The target is a DUF3846 domain-containing protein from Adlercreutzia.

Target sequence: MRAVLIPVSEEPREVEIDGLADLQALVGGRIEPVGWIFDNCPVMYVNDEGKMNGMLPNRAVFVPEDRVGSRKWDGGTWAAGEVIDILFGPIVAVGFDPLTGEDRDISDEEIQRVKERFSGSVAADNSGAAEYLRMYQRVVNLEK

Starting nanobody, numbered sequentially along the chain: EVQLVESGGGLVQAGGSLRLSCVASGITISTDIMAWYRQPPGNERDWVATILGGLPMYADSVKGRFTVSRDNAKNTLYLQMNSLEPEDTATYYCWDLDERIWGQGTLVTVSS

This is the structural model for those sequences.
């Protein structure tokens, strides 16, 4: 099955994978689907505990246009260009068949979408990403 | 030709240790994405550990007990297995993602 791997701090690259075990091997644990970034075309898989298990930040995700102006947890509002999430650890993008609910070969168009959105690591050099990480760490510490 | 050969398997008592080796020939593995898988008797092949760009990653069942490493000078991938448990009994396979090849496997048996 054709897929795209996004290693931490590396460019997206095409790989071939076979089944759940290969997804786990590449994300480094149990998988969590992130379908909303590309509306499952492709679906993105990450480690389901990547924020808690010491994995490094890999890619920032920015506020979708339809969420701009909506209310945040802390009473503020989402701004255009603001970081809404950071994906931690290696990321695997795979095609998704909505009729069967199964993964499929990633298409050439889907590969292009991933490369356009996620070429270059931005988490370390992006001030919004740095602020997101500081706020995230504060929340984790308060929950202890 | 191009192959991966695992060794270091055997019979060990629970709580014991083994180090598996995967020697590559016909290819250079220094930058490849490499992993260890295992197949318990009568079960499917499961992921154990990965080394990806120097980043070691582990299945939950082996974290803190197993260590994956690579010696580029010897063109060899290792799996150090400590605190072995009977459920670790399996044939262990070396996998190279970049070359799309598997080793032949080495049997590890952990007795209680």
């Amino acid at each position: 099955m054709r897929a795209v791997l996004i290693p931490v701090s590396e460019e997206p690259r095409e790989v071939e994978i076979d089944g759940l075990a290969d997804l786990q091997a590449l994300v480094g644990g149990r998988i969590e689907p992130v379908g909303w970034i590309f509306d499952n075309c492709p679906v993105m898989y990450v480690n389901d505990e990547g924020k808690m298990n010491g994995m490094l930040p890999n890619r920032a995700v920015f506020v979708p246009e339809d969420r701009v102006g909506s209310r945040k947890w802390d009473g503020g509002t989402w701004a255009a260009g603001e970081v809404i999430d950071i994906l931690f650890g290696p990321i695997v993008a795979v095609g998704f068949d909505p009729l069967t609910g199964e993964d499929r070969d990633i298409s050439d168009e889907e590969i292009q979408r991933v490369k356009e959105r996620f070429s270059g690591s931005v988490a370390a050099d992006n001030s919004g990403a740095a602020e997101y990480l500081r706020m995230y760490q504060r929340v984790v510490n308060l929950e202890k | 030709e191009v192959q991966l050969v695992e060794s270091g398997g055997g019979l060990v008592q629970a709580g014991g240790s083994l180090r598996l080796s995967c020697v590559a020939s016909g290819i250079t593995i220094s930058t490849d994405i490499m992993a260890w898988y295992r197949q318990p008797p009568g079960n499917e092949r499961d992921w154990v550990a990965t080394i990806l760009g120097g980043l070691p990653m582990y299945a939950d069942s082996v974290k803190g007990r197993f260590t994956v490493s690579r010696d580029n000078a010897k063109n060899t991938l290792y799996l150090q297995m400590n605190s072995l448990e009977p459920e670790d009994t399996a044939t262990y396979y070396c996998w190279d993602l970049d070359e799309r090849i598997w080793g032949q496997g080495t049997l590890v048996t952990v007795s209680s």

All structures and binding changes described here are computed predictions, not measurements.

## Candidate 1

Relative to the running best, initially the starting nanobody, the combination of I33L, L55M, Y58F and L97I is predicted to strongly disfavor complex formation. Binder Leu97 originally rests against target Val15, while Ile33, Leu55 and Tyr58 only graze the target. The variant has no reliable pose, and no single change can be blamed.

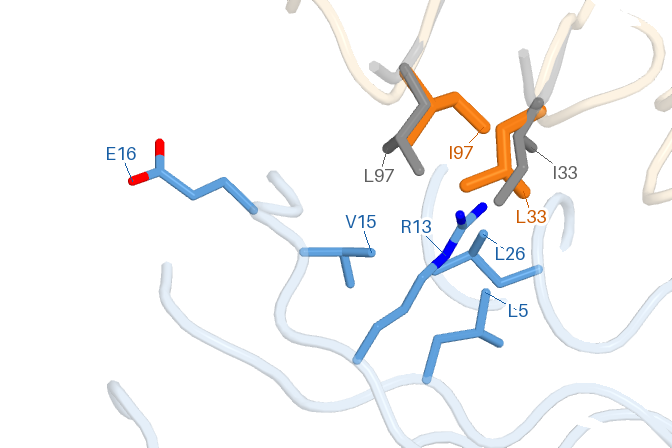
I33L and L97I near target Leu5, Arg13, Val15 and Leu26, with old side chains gray, new ones orange and target residues blue. Each close-up shows one of several predicted models, with close polar atoms joined by dashes; the description keeps to bonds found in a majority of the models.

## Candidate 2

Carrying T50M, the binder forms a predicted interaction far weaker than that of the running best. Thr50, in CDR2, sits against target Ala25 and hydrogen-bonds to its backbone. Methionine is longer and lacks the hydroxyl, which may explain why no dependable complex emerges.

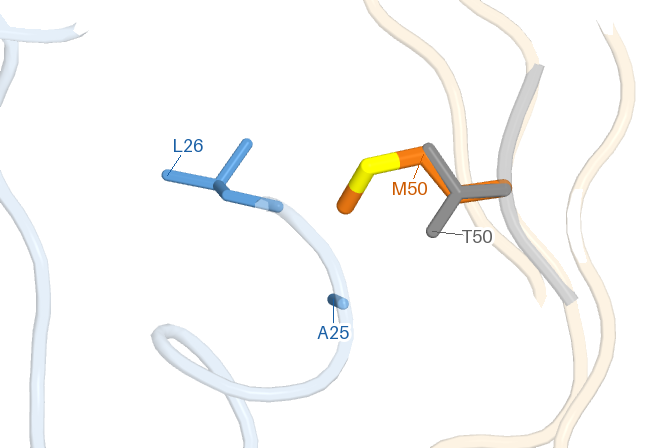
T50M, overlaid on the earlier pose, with target Ala25 and Leu26.

## Candidate 3

The L52W variant is set against the running best, and its predicted binding is far inferior. Leu52, in CDR2, lies against target Pro90. Tryptophan yields no credible pose, perhaps because this site cannot accommodate a broad, rigid ring.

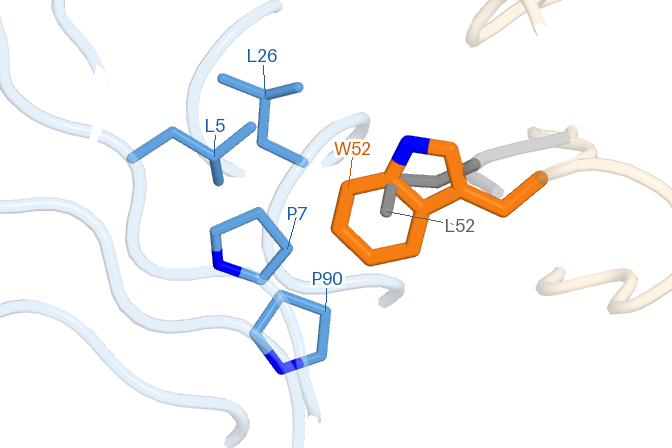
L52W with target Leu5, Pro7, Leu26 and Pro90.

## Candidate 4

The variant with I33L, T50E, L52M and R100G is expected to bind much less tightly than the running best. Its placement on the target is unresolved. It gives up both the Thr50 hydroxyl and the salt bridge from binder Arg100 to target Glu16. Either loss could matter, but the four changes cannot be separated.

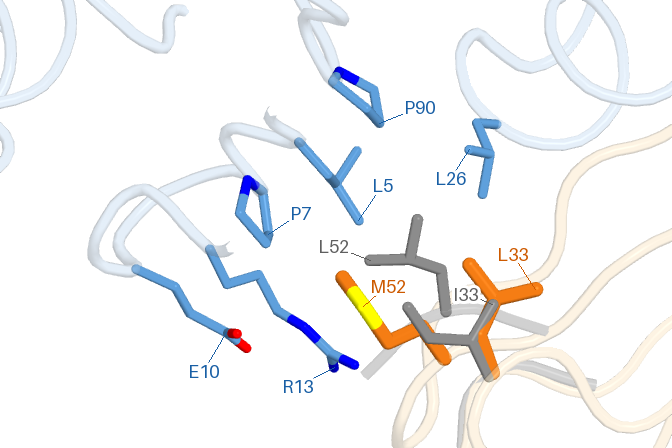
L52M and I33L, overlaid on the earlier pose, near target Leu5, Pro7, Arg13, Leu26 and Pro90.

## Candidate 5

The M57Q variant is predicted to show far weaker binding than the running best. Met57, in CDR2, covers target Gly28 and Pro90. Glutamine is similar in length but ends in a polar amide, and it gives no reliable pose, suggesting that this patch needs a nonpolar partner.

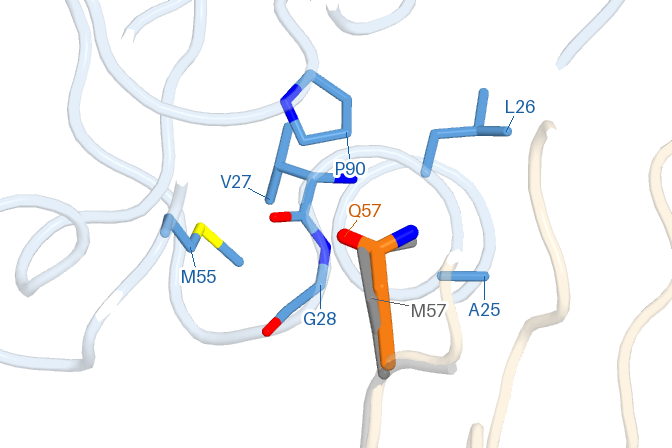
M57Q with target Leu26, Gly28, Met55 and Pro90.

## Candidate 6

Relative to the running best, L52F seems to strongly disfavor formation of the modelled complex. With phenylalanine replacing the leucine that meets target Pro90, the binder again finds no convincing position. Both aromatic substitutions here are hydrophobic, so shape or bulk is the likelier obstacle.

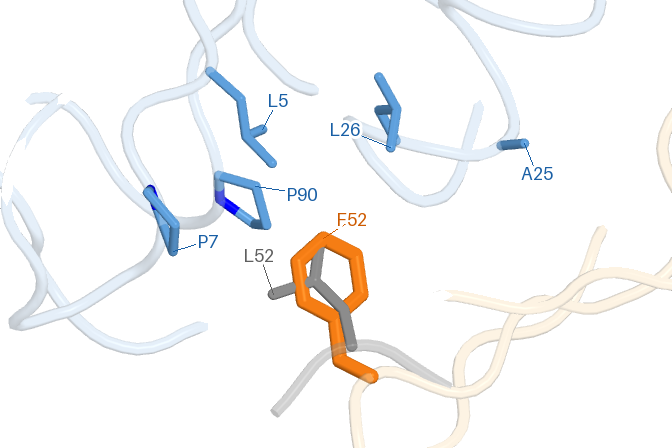
L52F with target Leu5, Pro7, Leu26 and Pro90.

## Candidate 7

Carrying I33V, the binder forms a predicted interaction stronger than that of the running best. Residue 33, in CDR1, only brushes target Leu5, Arg13 and Leu26 before and after. The gains lie elsewhere: binder Leu52 reaches target Pro7, Leu55 meets Pro90, and Leu97 meets Leu26. Removing one carbon may let the neighboring loops settle closer. This candidate becomes the running best.

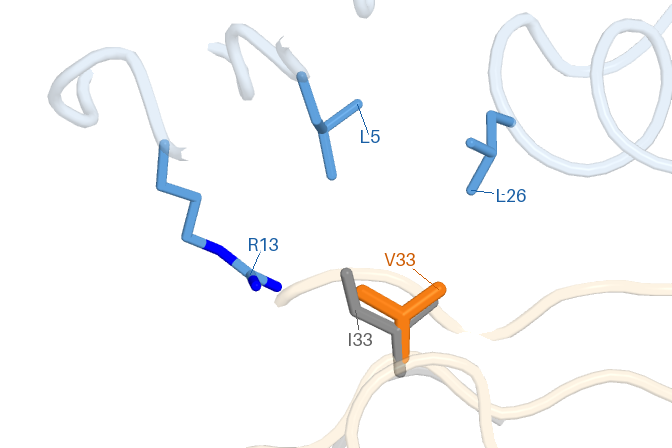
I33V with target Leu5, Arg13 and Leu26.

## Candidate 8

The T50L variant is set against the running best, and its computed binding is far inferior. No trustworthy pose results. Like methionine, leucine adds bulk and cannot replace threonine's hydrogen bond to the backbone of target Ala25, which probably accounts for the loss.

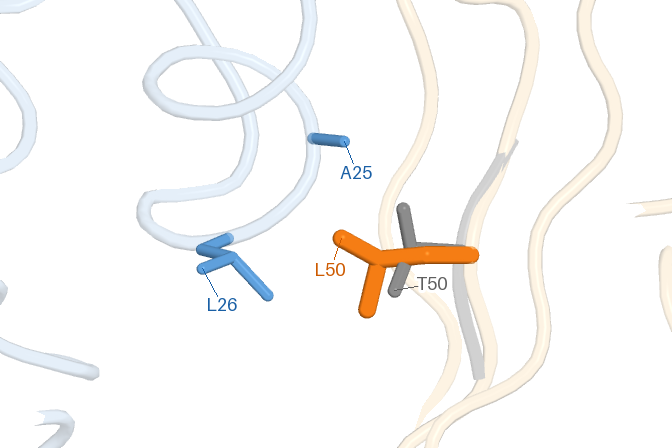
T50L, overlaid on the earlier pose, with target Ala25 and Leu26.

## Candidate 9

The D98H variant should, by prediction, bind much less tightly than the running best. Asp98, in CDR3, forms a salt bridge with target Arg13. Histidine has no negative charge to offer the arginine, a plausible reason that the complex is no longer well defined.

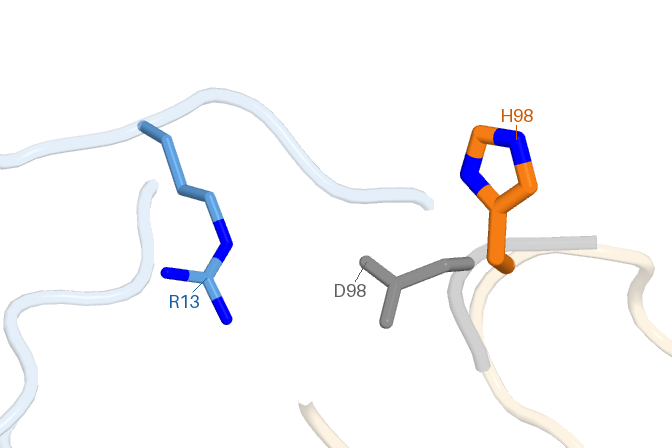
D98H with target Arg13.

## Candidate 10

The W95K variant is expected to show stronger binding than the running best. Trp95, in CDR3, leans against target Asp22, whereas lysine forms a salt bridge with it. Binder Leu97 also gains contact with Asp22 but leaves Val15, and binder Tyr37 loses contact with Ala25. Pairing the acidic side chain apparently outweighs the lost packing. W95K joins I33V in the running best.

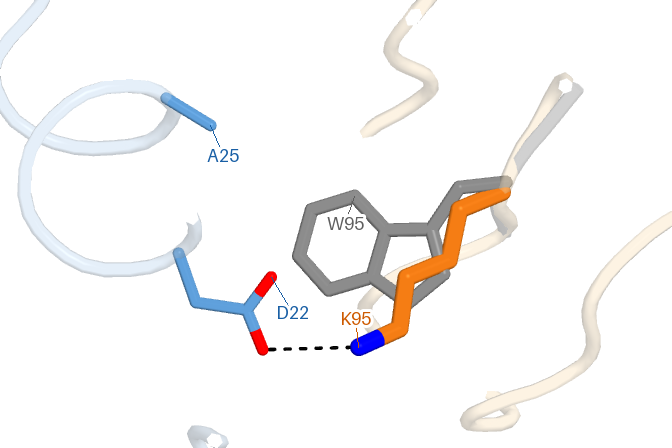
W95K with target Asp22 and Ala25.

## Candidate 11

Relative to the running best, the combination of Y58Q, L97I, D98L and R100K is predicted to disfavor complex formation. Binder Leu98 lies against target Arg13 and Val15 without the salt bridge, and Ile97 keeps Leu26 but loses Asp22. Lys100 preserves the salt bridge to Glu16, and Gln58 skims Gly28 as tyrosine did. The lost charge pair is a likely contributor, although this candidate does not isolate it.

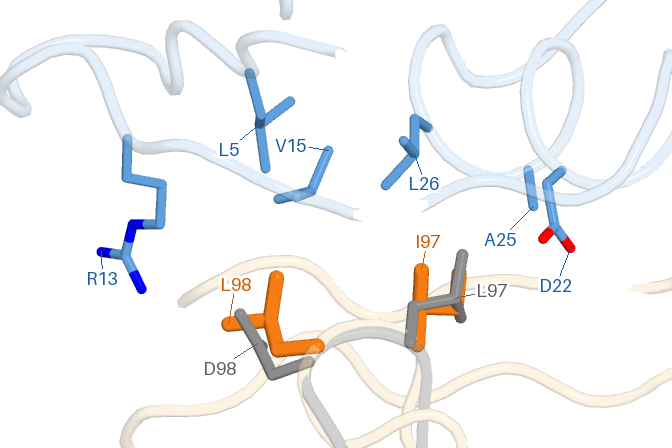
L97I and D98L near target Arg13, Val15, Asp22 and Leu26.

## Candidate 12

Carrying T50I, the binder forms a predicted interaction far weaker than that of the running best. Isoleucine contacts target Ala25 and Leu26, but the backbone hydrogen bond is gone. Binder Leu52 gains Leu26, while Trp47 loses Gly29 and Leu97 loses Asp22. Because isoleucine shares threonine's branching, the result points to the hydroxyl, small size or both as the requirement.

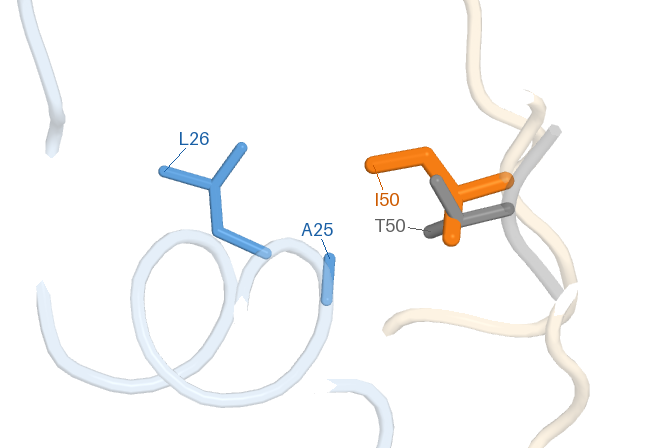
T50I with target Ala25 and Leu26.

## Candidate 13

The D98W variant is set against the running best, and its modelled binding is inferior. Tryptophan spreads over target Leu5, Arg13 and Val15 in place of the salt bridge. Binder Trp47 gains Ala21, but Leu52 loses Pro7 and Leu97 loses Asp22. Broader nonpolar contact does not appear to compensate for leaving Arg13 without its acidic partner.

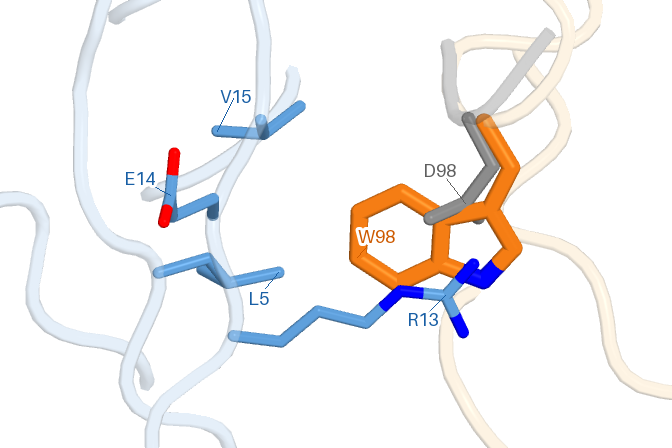
D98W with target Leu5, Arg13 and Val15.

## Candidate 14

The Y58P variant is expected to bind about as well as the running best. Tyr58, in CDR2, makes only glancing contact with target Gly28, and proline makes no lasting contact at all. This side chain probably contributes little, and the change is not carried forward.

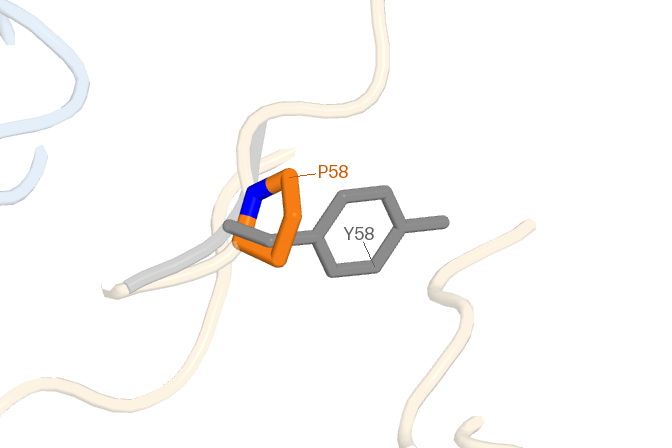
Y58P, with no target residue close enough to be drawn.

## Candidate 15

The variant with L52M, L55V, M57F and L97F is predicted to show stronger binding than the running best. Binder Met52 adds target Leu26 to the Leu5, Pro7 and Pro90 contacts that leucine makes. Phe57 retains Gly28 and Pro90 and adds target Met55, while Phe97 retains Asp22 and Leu26 and adds Ala25. Binder Trp47 also gains Ala21, and binder residue 55 has no persistent contact before or after.

Fuller coverage of the nonpolar surface is a reasonable explanation, but no one change can take the credit. L52M also appears in candidate 4, which fares poorly, but it is tolerated in the present setting. All four changes are kept.

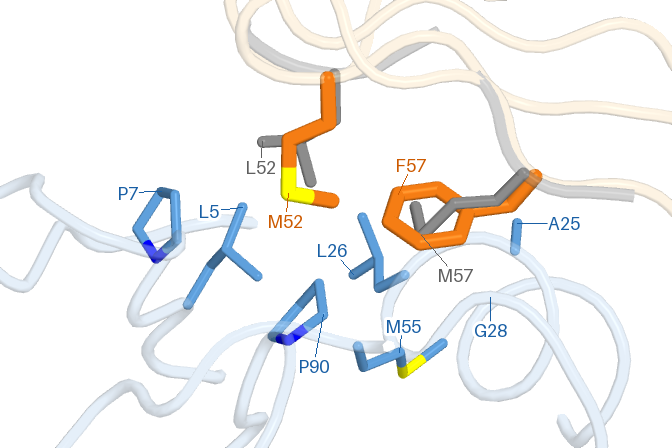
L52M and M57F near target Leu5, Pro7, Leu26, Gly28, Met55 and Pro90.

## Overall design and target preferences

Candidate 15 is the best overall, carrying I33V, L52M, L55V, M57F, W95K and L97F. It has a confidently modelled interface and is predicted to bind far better than the starting nanobody.

Final sequence: EVQLVESGGGLVQAGGSLRLSCVASGITISTDVMAWYRQPPGNERDWVATIMGGVPFYADSVKGRFTVSRDNAKNTLYLQMNSLEPEDTATYYCKDFDERIWGQGTLVTVSS

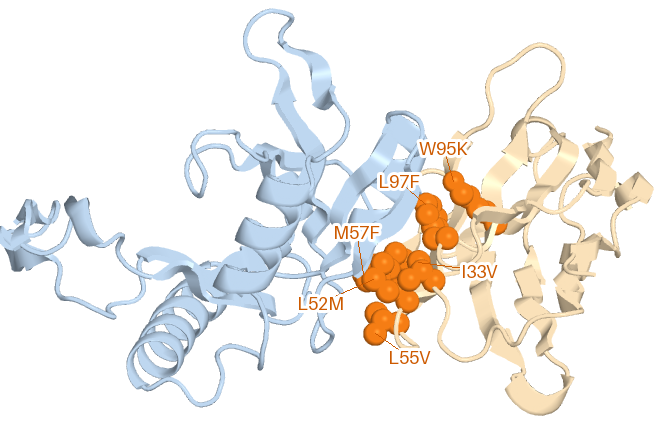
The whole final complex, with the target pale blue, the binder pale orange and side chains that differ from the start as orange spheres.

The predictions favor a binder that complements three charged target residues: Lys95 for Asp22, Asp98 for Arg13, and a basic residue at 100 for Glu16, although position 100 is never changed alone. They also favor the small hydroxyl-bearing Thr50 against the backbone of target Ala25. Binder framework residues Tyr37, which hydrogen-bonds to Asp22, and Trp47, which covers Ala21, Gln24, Ala25, Gly28 and Gly29, support the interface but are untested.

Around these polar contacts, the favored side chains are nonpolar and fitted to their sites. Binder position 52 takes a non-aromatic chain against target Leu5, Pro7, Leu26 and Pro90. Positions 57 and 97 accept phenylalanine, at least in combination, and position 33 favors the smaller valine. Binder positions 55 and 58 appear peripheral. The predictions argue against larger residues lacking a hydroxyl at 50, aromatic rings at 52, a polar amide at 57, and giving up the negative charge at 98, even in exchange for more packing.